# Changing a minibinder against the flagellar protein FliT

The target is FliT from Nitrospirota, and the binder is a 69-residue minibinder. Every structure and binding effect here is a computational prediction, with no experimental measurement behind it.

Target sequence: MSLRGGNSQADIVRLTKTAVEAAERGQWDAVARYYDERGALLAAMQTPLQEASDLLKLDEQIRDRVRTAQAVLVSLLGEAAATRQRLHGLQQRLGGQPSTPVTVSMKA

Starting design: SLLAAARAGEPLSGEEWLTVLQYMDRRLRGSLSRLRASIRRAERRLANAPGDPDAAEQMRELIAEIRAD

Modelled complex:
């Protein structure tokens, strides 16, 4: 069967470049779909890859964006949890109604 | 390691490149899955949290920047 991967390395490059563009737009569900498709091509590959340093650089760009976004979200989720605990404490001192502001802080 | 050699610009064979990219593929797909789960968790907390409208707007803007919408 002639695959889109009659030149599988070219298809892998195209999917990776498209994934970088999606990552630049924060379209993380699309990035995941592109990498799922790329993973199937890599798993089916029967020939050695030619020089692939450009692909590794693109993968590293996506990794860096993922790590940055993940770190921001982990910090936000941790601060939200801490704020809810402070709010519960205030509710007990004030006799019932939550009214304190939610604080998001950057620890850096 | 083979990934470290690739990052350093050392020459790799075609089989070595395939090994490196398959490793990166597995790691990235796992990281993407965790990121997507974290985005959904943040969105649920924002939807469910009572709180200061300014702090909620700030969190909403940060999530939007991550999604680039």
């Amino acid at each position: 069967m002639s695959l889109r991967g009659g030149n599988s390395q070219a298809d892998i490059v195209r999917l990776t470049k498209t994934a970088v563009e999606a990552a630049e737009r924060g379209q993380w569900d699309a990035v995941a779909r592109y990498y799922d498709e790329r993973g199937a091509l890599l798993a089916a590959m029967q020939t050695p890859l030619q020089e692939a340093s450009d692909l590794l650089k693109l993968d590293e760009q996506i990794r860096d964006r993922v790590r940055t976004a993940q770190a921001v979200l982990v910090s936000l989720l941790g601060e939200a949890a801490a704020t809810r605990q402070r709010l519960h404490g205030l509710q007990q001192r004030l006799g019932g109604q939550p009214s304190t502001p939610v604080t998001v802080s950057m620890k850096a | 390691s083979l990934l470290a050699a690739a990052r350093a610009g050392e020459p790799l064979s075609g089989e070595e490149w395939l090994t490196v990219l398959q490793y990166m593929d597995r790691r990235l797909r796992g990281s993407l899955s965790r990121l997507r789960a974290s985005i959904r968790r943040a969105e649920r907390r924002l939807a469910n949290a009572p709180g200061d409208p300014d702090a909620a707007e700030q969190m909403r803007e940060l999530i939007a920047e991550i999604r680039a919408d």

The binder has three helices, and the second supplies most of the modelled interface. Its W17, L18, L21, M24, L28, L32 and L35 form a hydrophobic stripe that runs from the target's L49 and L56 past its Y35 to its W28. Alongside, the binder's D25, R29 and R36 make salt bridges with the target's R38, D36 and D29, respectively. The first and third helices add smaller patches.

Each step changes the parent, meaning the best design so far. Changes always refer to binder residues.

## Step 1: L3F/A42T

L3, in the first helix, rests on target L56, while A42, in the second, grazes target L73 and L77. The variant's predicted affinity is about maintained, and the parent stays. T42 settles against target L73, but F3 makes only glancing contact, so small gains and losses may cancel.

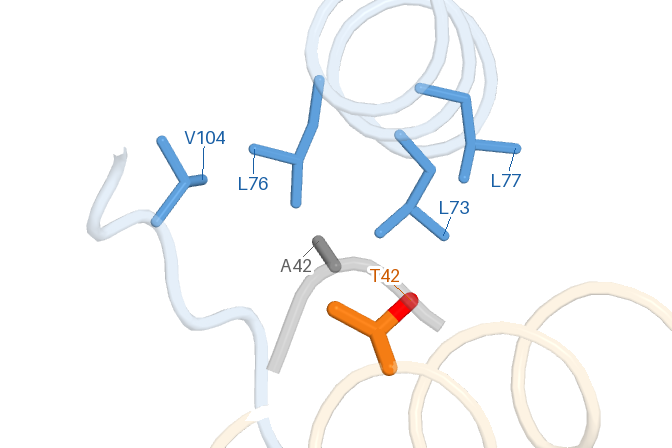
A42T near target L73, L76 and L77, with the old side chain gray, the new one orange and target residues blue. Only one of the repeated predictions is pictured each time, with dashes for its possible hydrogen bonds; the description keeps to bonds found in a majority of the models.

## Step 2: D25N/S38W

In the second helix, D25 pairs with target R38 and touches target L42, while S38 hydrogen-bonds to target Q70 and touches target L73. The computed binding call is a gain, and this variant becomes the parent. N25 trades the salt bridge for hydrogen bonds to target R38 and the backbone of target Y35, while W38 lies against target Q70. An amide can both donate and accept hydrogen bonds, and tryptophan offers a broad surface, so either change could be responsible.

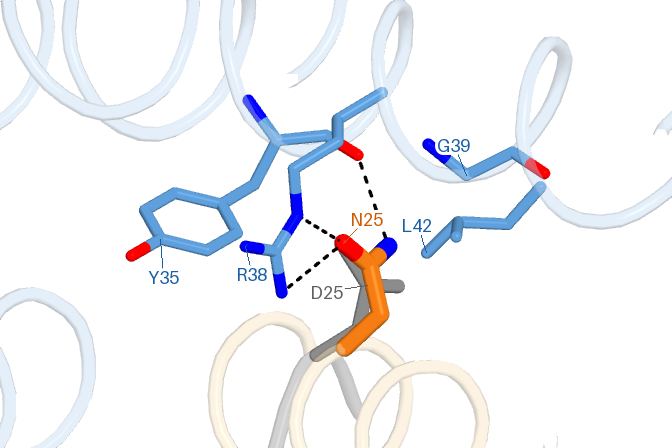
D25N with target Y35, R38, G39 and L42.

## Step 3: L3F/L28Y

L3 touches target L56, and L28 sits mid-stripe among target Y35, D59, I62 and R63. Predicted affinity after the pair is sharply reduced, and it is dropped. The model cannot place the binder reliably. Since L3F was tolerated in step 1, suspicion falls on the tyrosine, which may be too bulky for this enclosed spot.

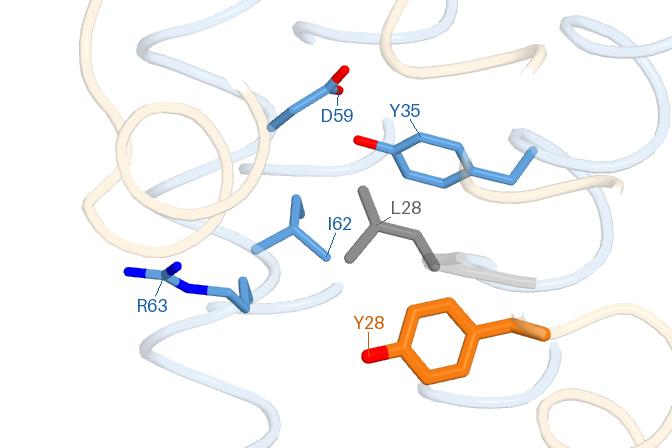
L28Y laid onto the parent's pose, with target Y35, D59, I62 and R63.

## Step 4: N25T/L35V

N25 hydrogen-bonds to target Y35 and R38, and L35 nestles among target W28, V66, A69 and Q70. The variant's expected affinity falls steeply, so the parent stays. The binder shifts, leaving T25 barely in reach of target L73 and L77, and V35 against target V31 and Y35. Both new residues are shorter and branch near the backbone, which may weaken the helix and its fit.

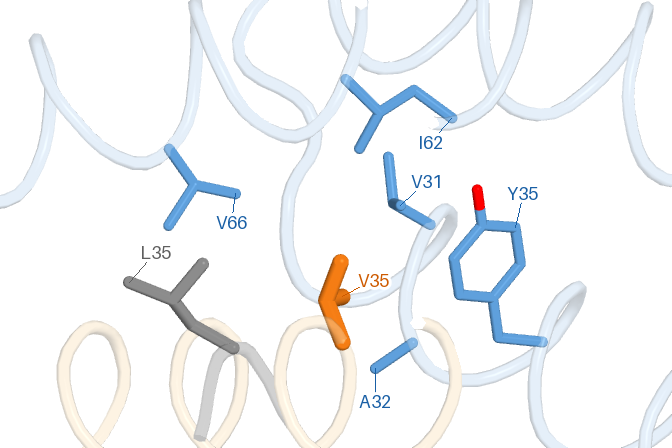
L35V, with the old binder laid onto the new pose, near target V31, Y35 and V66.

## Step 5: N25I

This time N25, with its two hydrogen-bond partners and its contact with target L42, changes alone. The predicted call is a large loss, and the change is discarded. No dependable pose emerges. Isoleucine's side chain cannot hydrogen-bond, which suggests that this site needs a suitably shaped polar group.

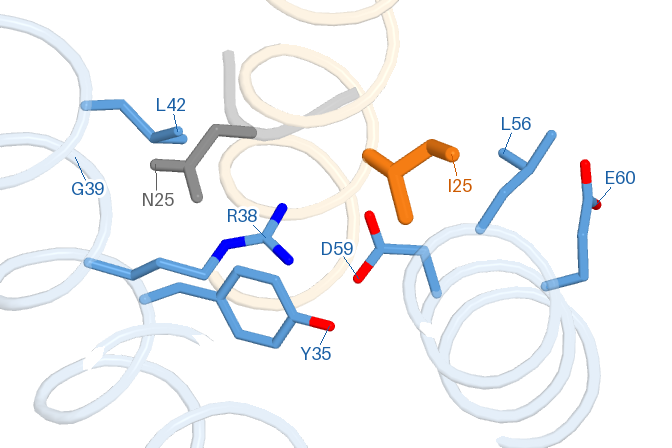
N25I laid onto the parent's pose, with target Y35, R38 and L42.

## Step 6: A49V/L62A

A49, at the end of the second helix, skims target R84, and L62, in the third, leans on target L77. Modelled affinity is reduced, and neither change is kept. V49 still barely reaches target R84, while A62 only brushes target L76. Lost hydrophobic coverage at position 62 is a plausible cause.

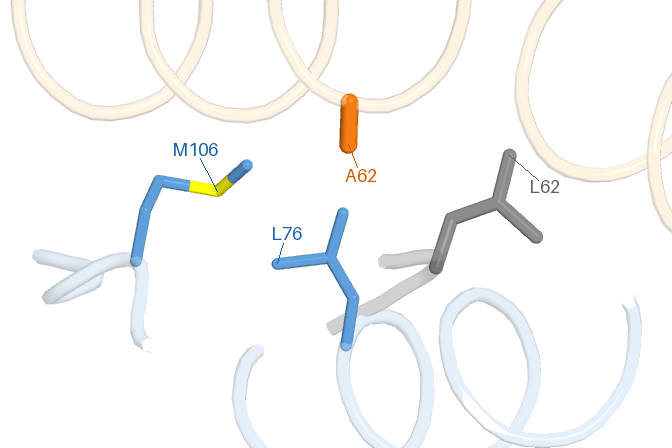
L62A, with the old binder laid onto the new pose, near target L76 and M106.

## Step 7: L28E/S31N

L28 fills its site beside target Y35, and nearby S31 grazes target V66. The variant's predicted affinity decreases, leaving the parent in place. E28 keeps contact with target Y35 and R63 but not D59 or I62, and N31 adds only faint contacts. A carboxylate is probably unwelcome in a partly hydrophobic site next to an aspartate.

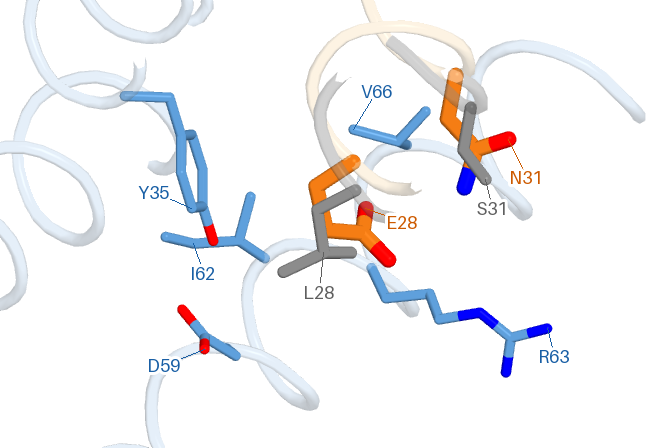
L28E/S31N with target Y35, D59, I62, R63 and V66.

## Step 8: L32Q/W38R

L32 sits among target W28, V31, A32 and Y35, and W38 covers target Q70. The computed call is a loss, and the pair is set aside. Q32 retains only target V31, R38 moves to target V74, and binder I39 loses target W28. Both changes make hydrophobic side chains polar, likely loosening this end of the interface.

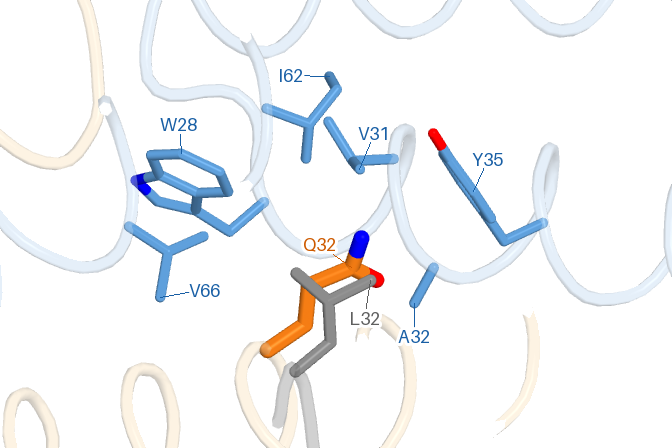
L32Q with target W28, V31, A32 and Y35.

## Step 9: M24V

M24, in the stripe, spans target L56 and D59. Predicted affinity after M24V is lower, so methionine stays. Valine touches target D59 but no longer L56, suggesting that the position needs reach as well as hydrophobicity.

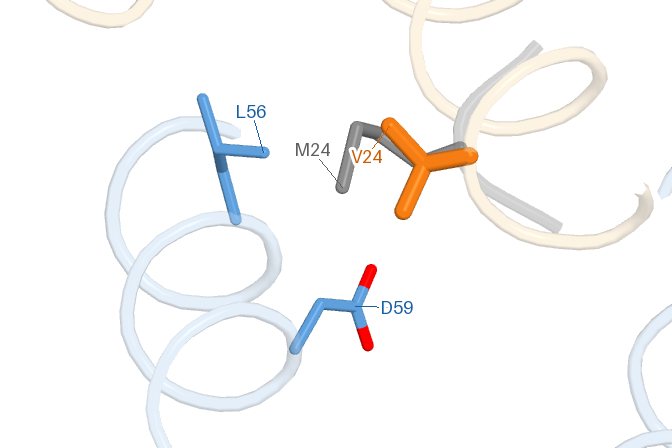
M24V with target L56 and D59.

## Step 10: A56P/I66R

In the third helix, A56 touches target A81, and I66 lies on target L73 and V74. The variant's expected affinity holds about level, and the parent is retained. P56 has no lasting contact, and R66 barely reaches target R25. Binder I63 picks up target L73, which may compensate.

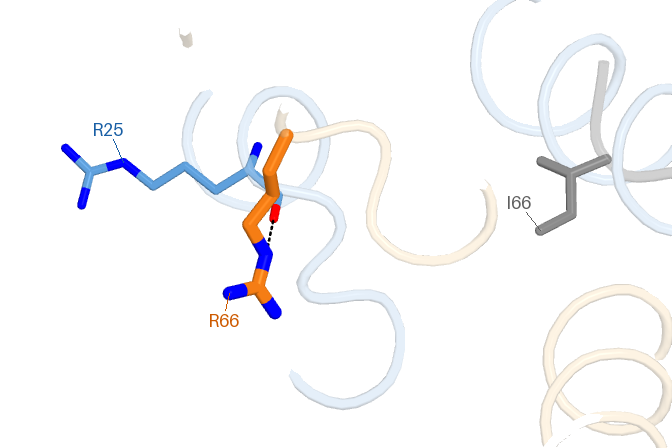
I66R, with the old binder laid onto the new pose, near target R25.

## Step 11: L35Q/I66L

L35 contacts target W28, V66, A69 and Q70, next to I66 on target L73 and V74. The predicted call is a loss, and both changes are dropped. Q35 keeps only target W28 and V66, L66 turns toward target W28 and A69, and binder R36 loses packing. Position 66 tolerated a harsher change in step 10, so the polar glutamine is the likelier cause.

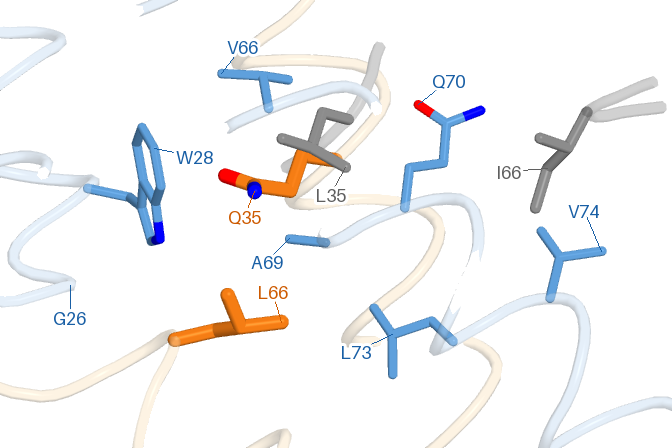
L35Q/I66L with target W28, V66, A69, Q70 and L73.

## Step 12: L28Y/L35M

Both leucines belong to the stripe, L28 beside target Y35 and I62, and L35 beside target W28 and A69. Computed affinity is greatly reduced, and the parent stands. Y28 hydrogen-bonds to the backbone of target R63 but loses target D59, while M35 gives up target A69 and Q70. Both variants carrying L28Y fare badly, pointing to a size limit, though neither tests it alone.

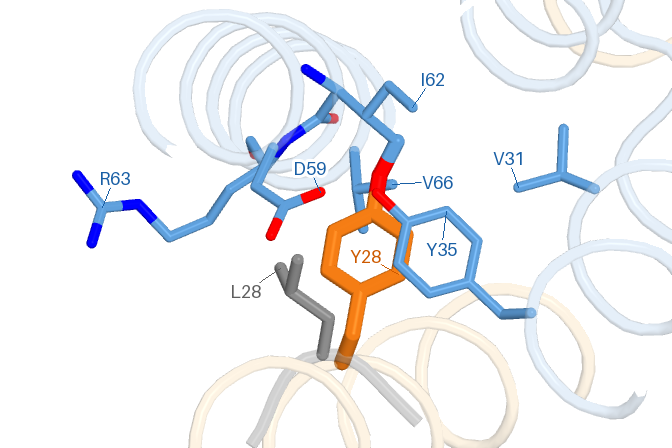
L28Y with target Y35, D59, I62 and R63.

## Step 13: L3M

L3 has a single partner, target L56. The variant's predicted affinity is essentially maintained, and leucine stays. M3 only grazes that partner, but binder V20 now packs against it, so position 3 appears to matter little.

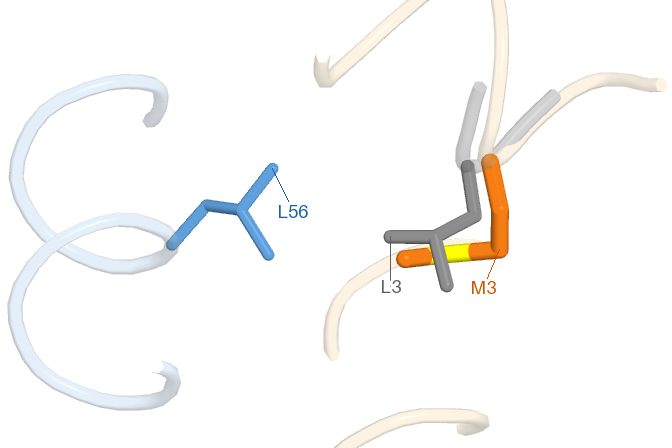
L3M with target L56.

## Step 14: L21R/M24Q

L21 lies among target L42, L49 and L55, and M24 touches target L56 and D59. The modelled call is a heavy loss, and the pair is discarded. R21 forms a salt bridge with target D59 but also approaches the like-charged target R38, while Q24 keeps only target L56. Placing a charge among leucines probably costs more than the bridge returns.

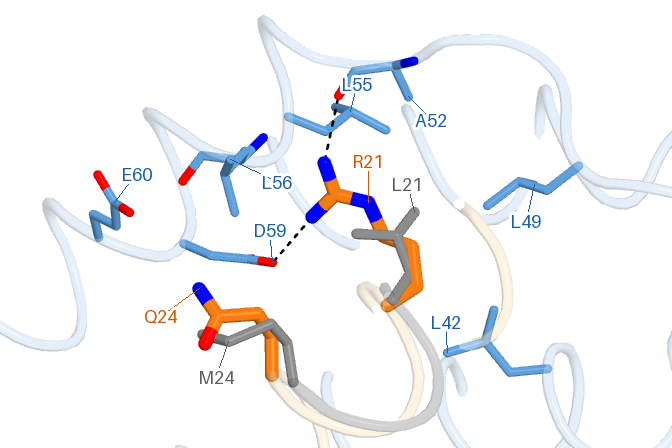
L21R/M24Q with target L42, L49, L55, L56 and D59.

## Step 15: G51E/A56D

G51, in the loop before the third helix, brushes target R84 and its neighbors, and A56 touches target A81. Predicted affinity is about unchanged, so the parent remains. E51 finds no regular partner, while D56 forms a salt bridge with target R84. At this edge, water may compete well enough to make the bridge worth little.

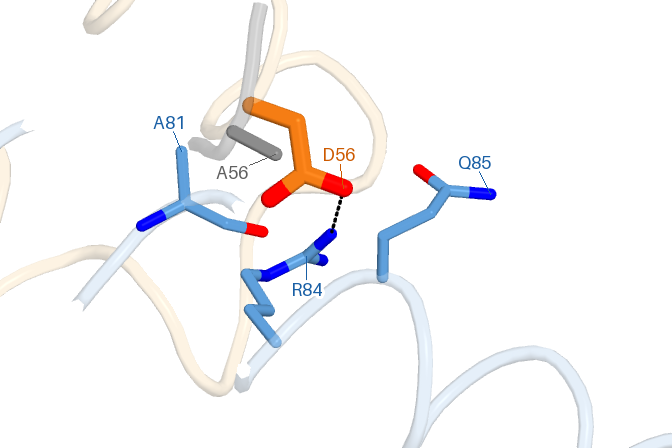
A56D with target A81, R84 and Q85.

## Step 16: R67K

R67, near the binder's C-terminus, barely reaches target V74. The variant's computed affinity decreases, and arginine stays. Residue 67 gains a backbone hydrogen bond with target G26, while binder L32 loses target A32. These contacts do not clearly explain the result.

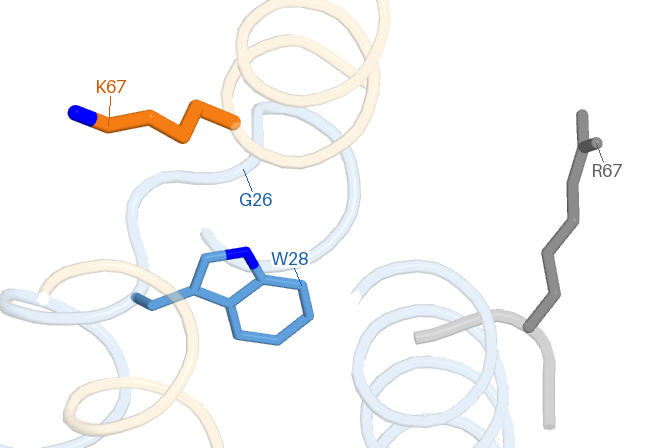
R67K, with the old binder laid onto the new pose, near target G26 and W28.

## Step 17: A6I/M59W

A6, in the first helix, skims target L56, and M59, in the third, covers target L77, A80, A81 and R84. The predicted call is a loss, and neither change is kept. I6 packs against target L56 and W59 keeps the same partners, but binder R7 loses its salt bridge with target E60. The added bulk may nudge the flanking helices out of place.

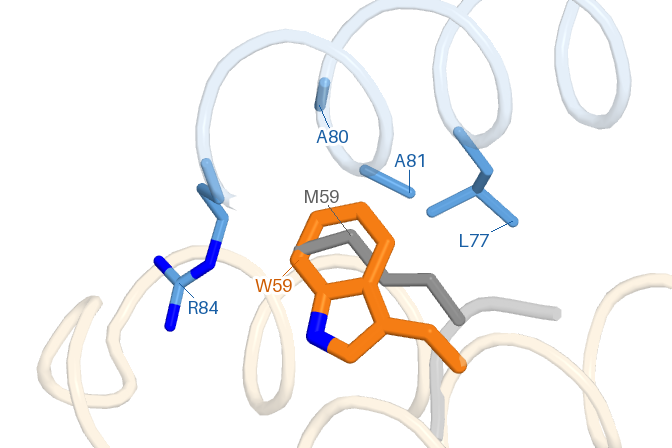
M59W with target L77, A80, A81 and R84.

## Step 18: D52N

D52, in the loop before the third helix, has no consistent contact with the target. Expected affinity after D52N is improved, and this variant becomes the parent. N52 makes no lasting contact either, but binder A49 now packs against target R84 and hydrogen-bonds to it through the backbone, while binder W17 loses target L49. Any benefit seems indirect, perhaps through the loop's shape or charge.

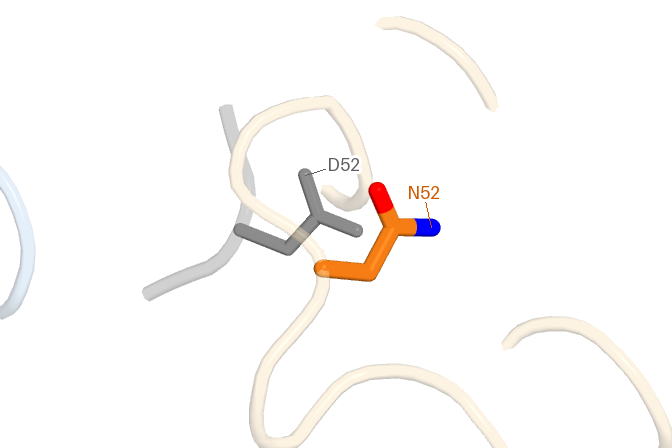
D52N, with no target residue close enough to be drawn.

## What this target wants from a binder

The best design carries D25N/S38W/D52N. Its modelled interface is confident, and it is predicted to bind far better than the start.

Final design: SLLAAARAGEPLSGEEWLTVLQYMNRRLRGSLSRLRAWIRRAERRLANAPGNPDAAEQMRELIAEIRAD

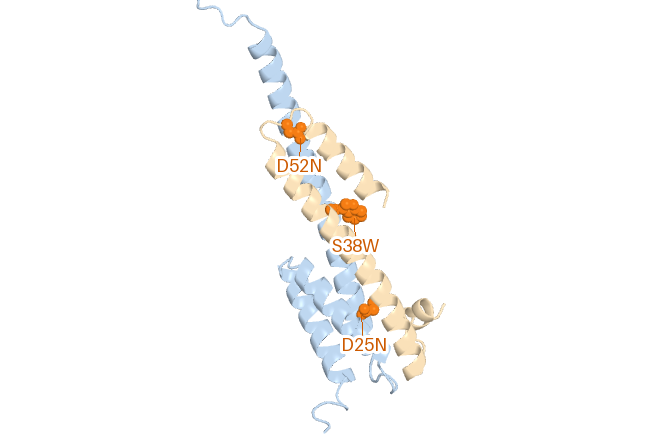
The final complex, with the target pale blue, the binder pale orange and side chains that differ from the start as orange spheres.

The predictions favor an unbroken hydrophobic stripe on the binder's second helix: leucines at 21, 28, 32 and 35, and a methionine at 24 long enough to reach target L56. Charged, polar or differently sized replacements all lower predicted affinity, although most were tried in pairs.

Beside the stripe, they favor asparagine at binder position 25, hydrogen-bonded to target R38 and the backbone of target Y35, together with tryptophan at 38 over target Q70. Further out, the preferred design keeps M59 and L62 on target L77, retains R67, and has a neutral asparagine at 52. Binder positions 3, 42, 51, 56 and 66 appear more forgiving.

The predictions argue against isoleucine at 25, tyrosine at 28, and giving up hydrophobic packing for a new salt bridge.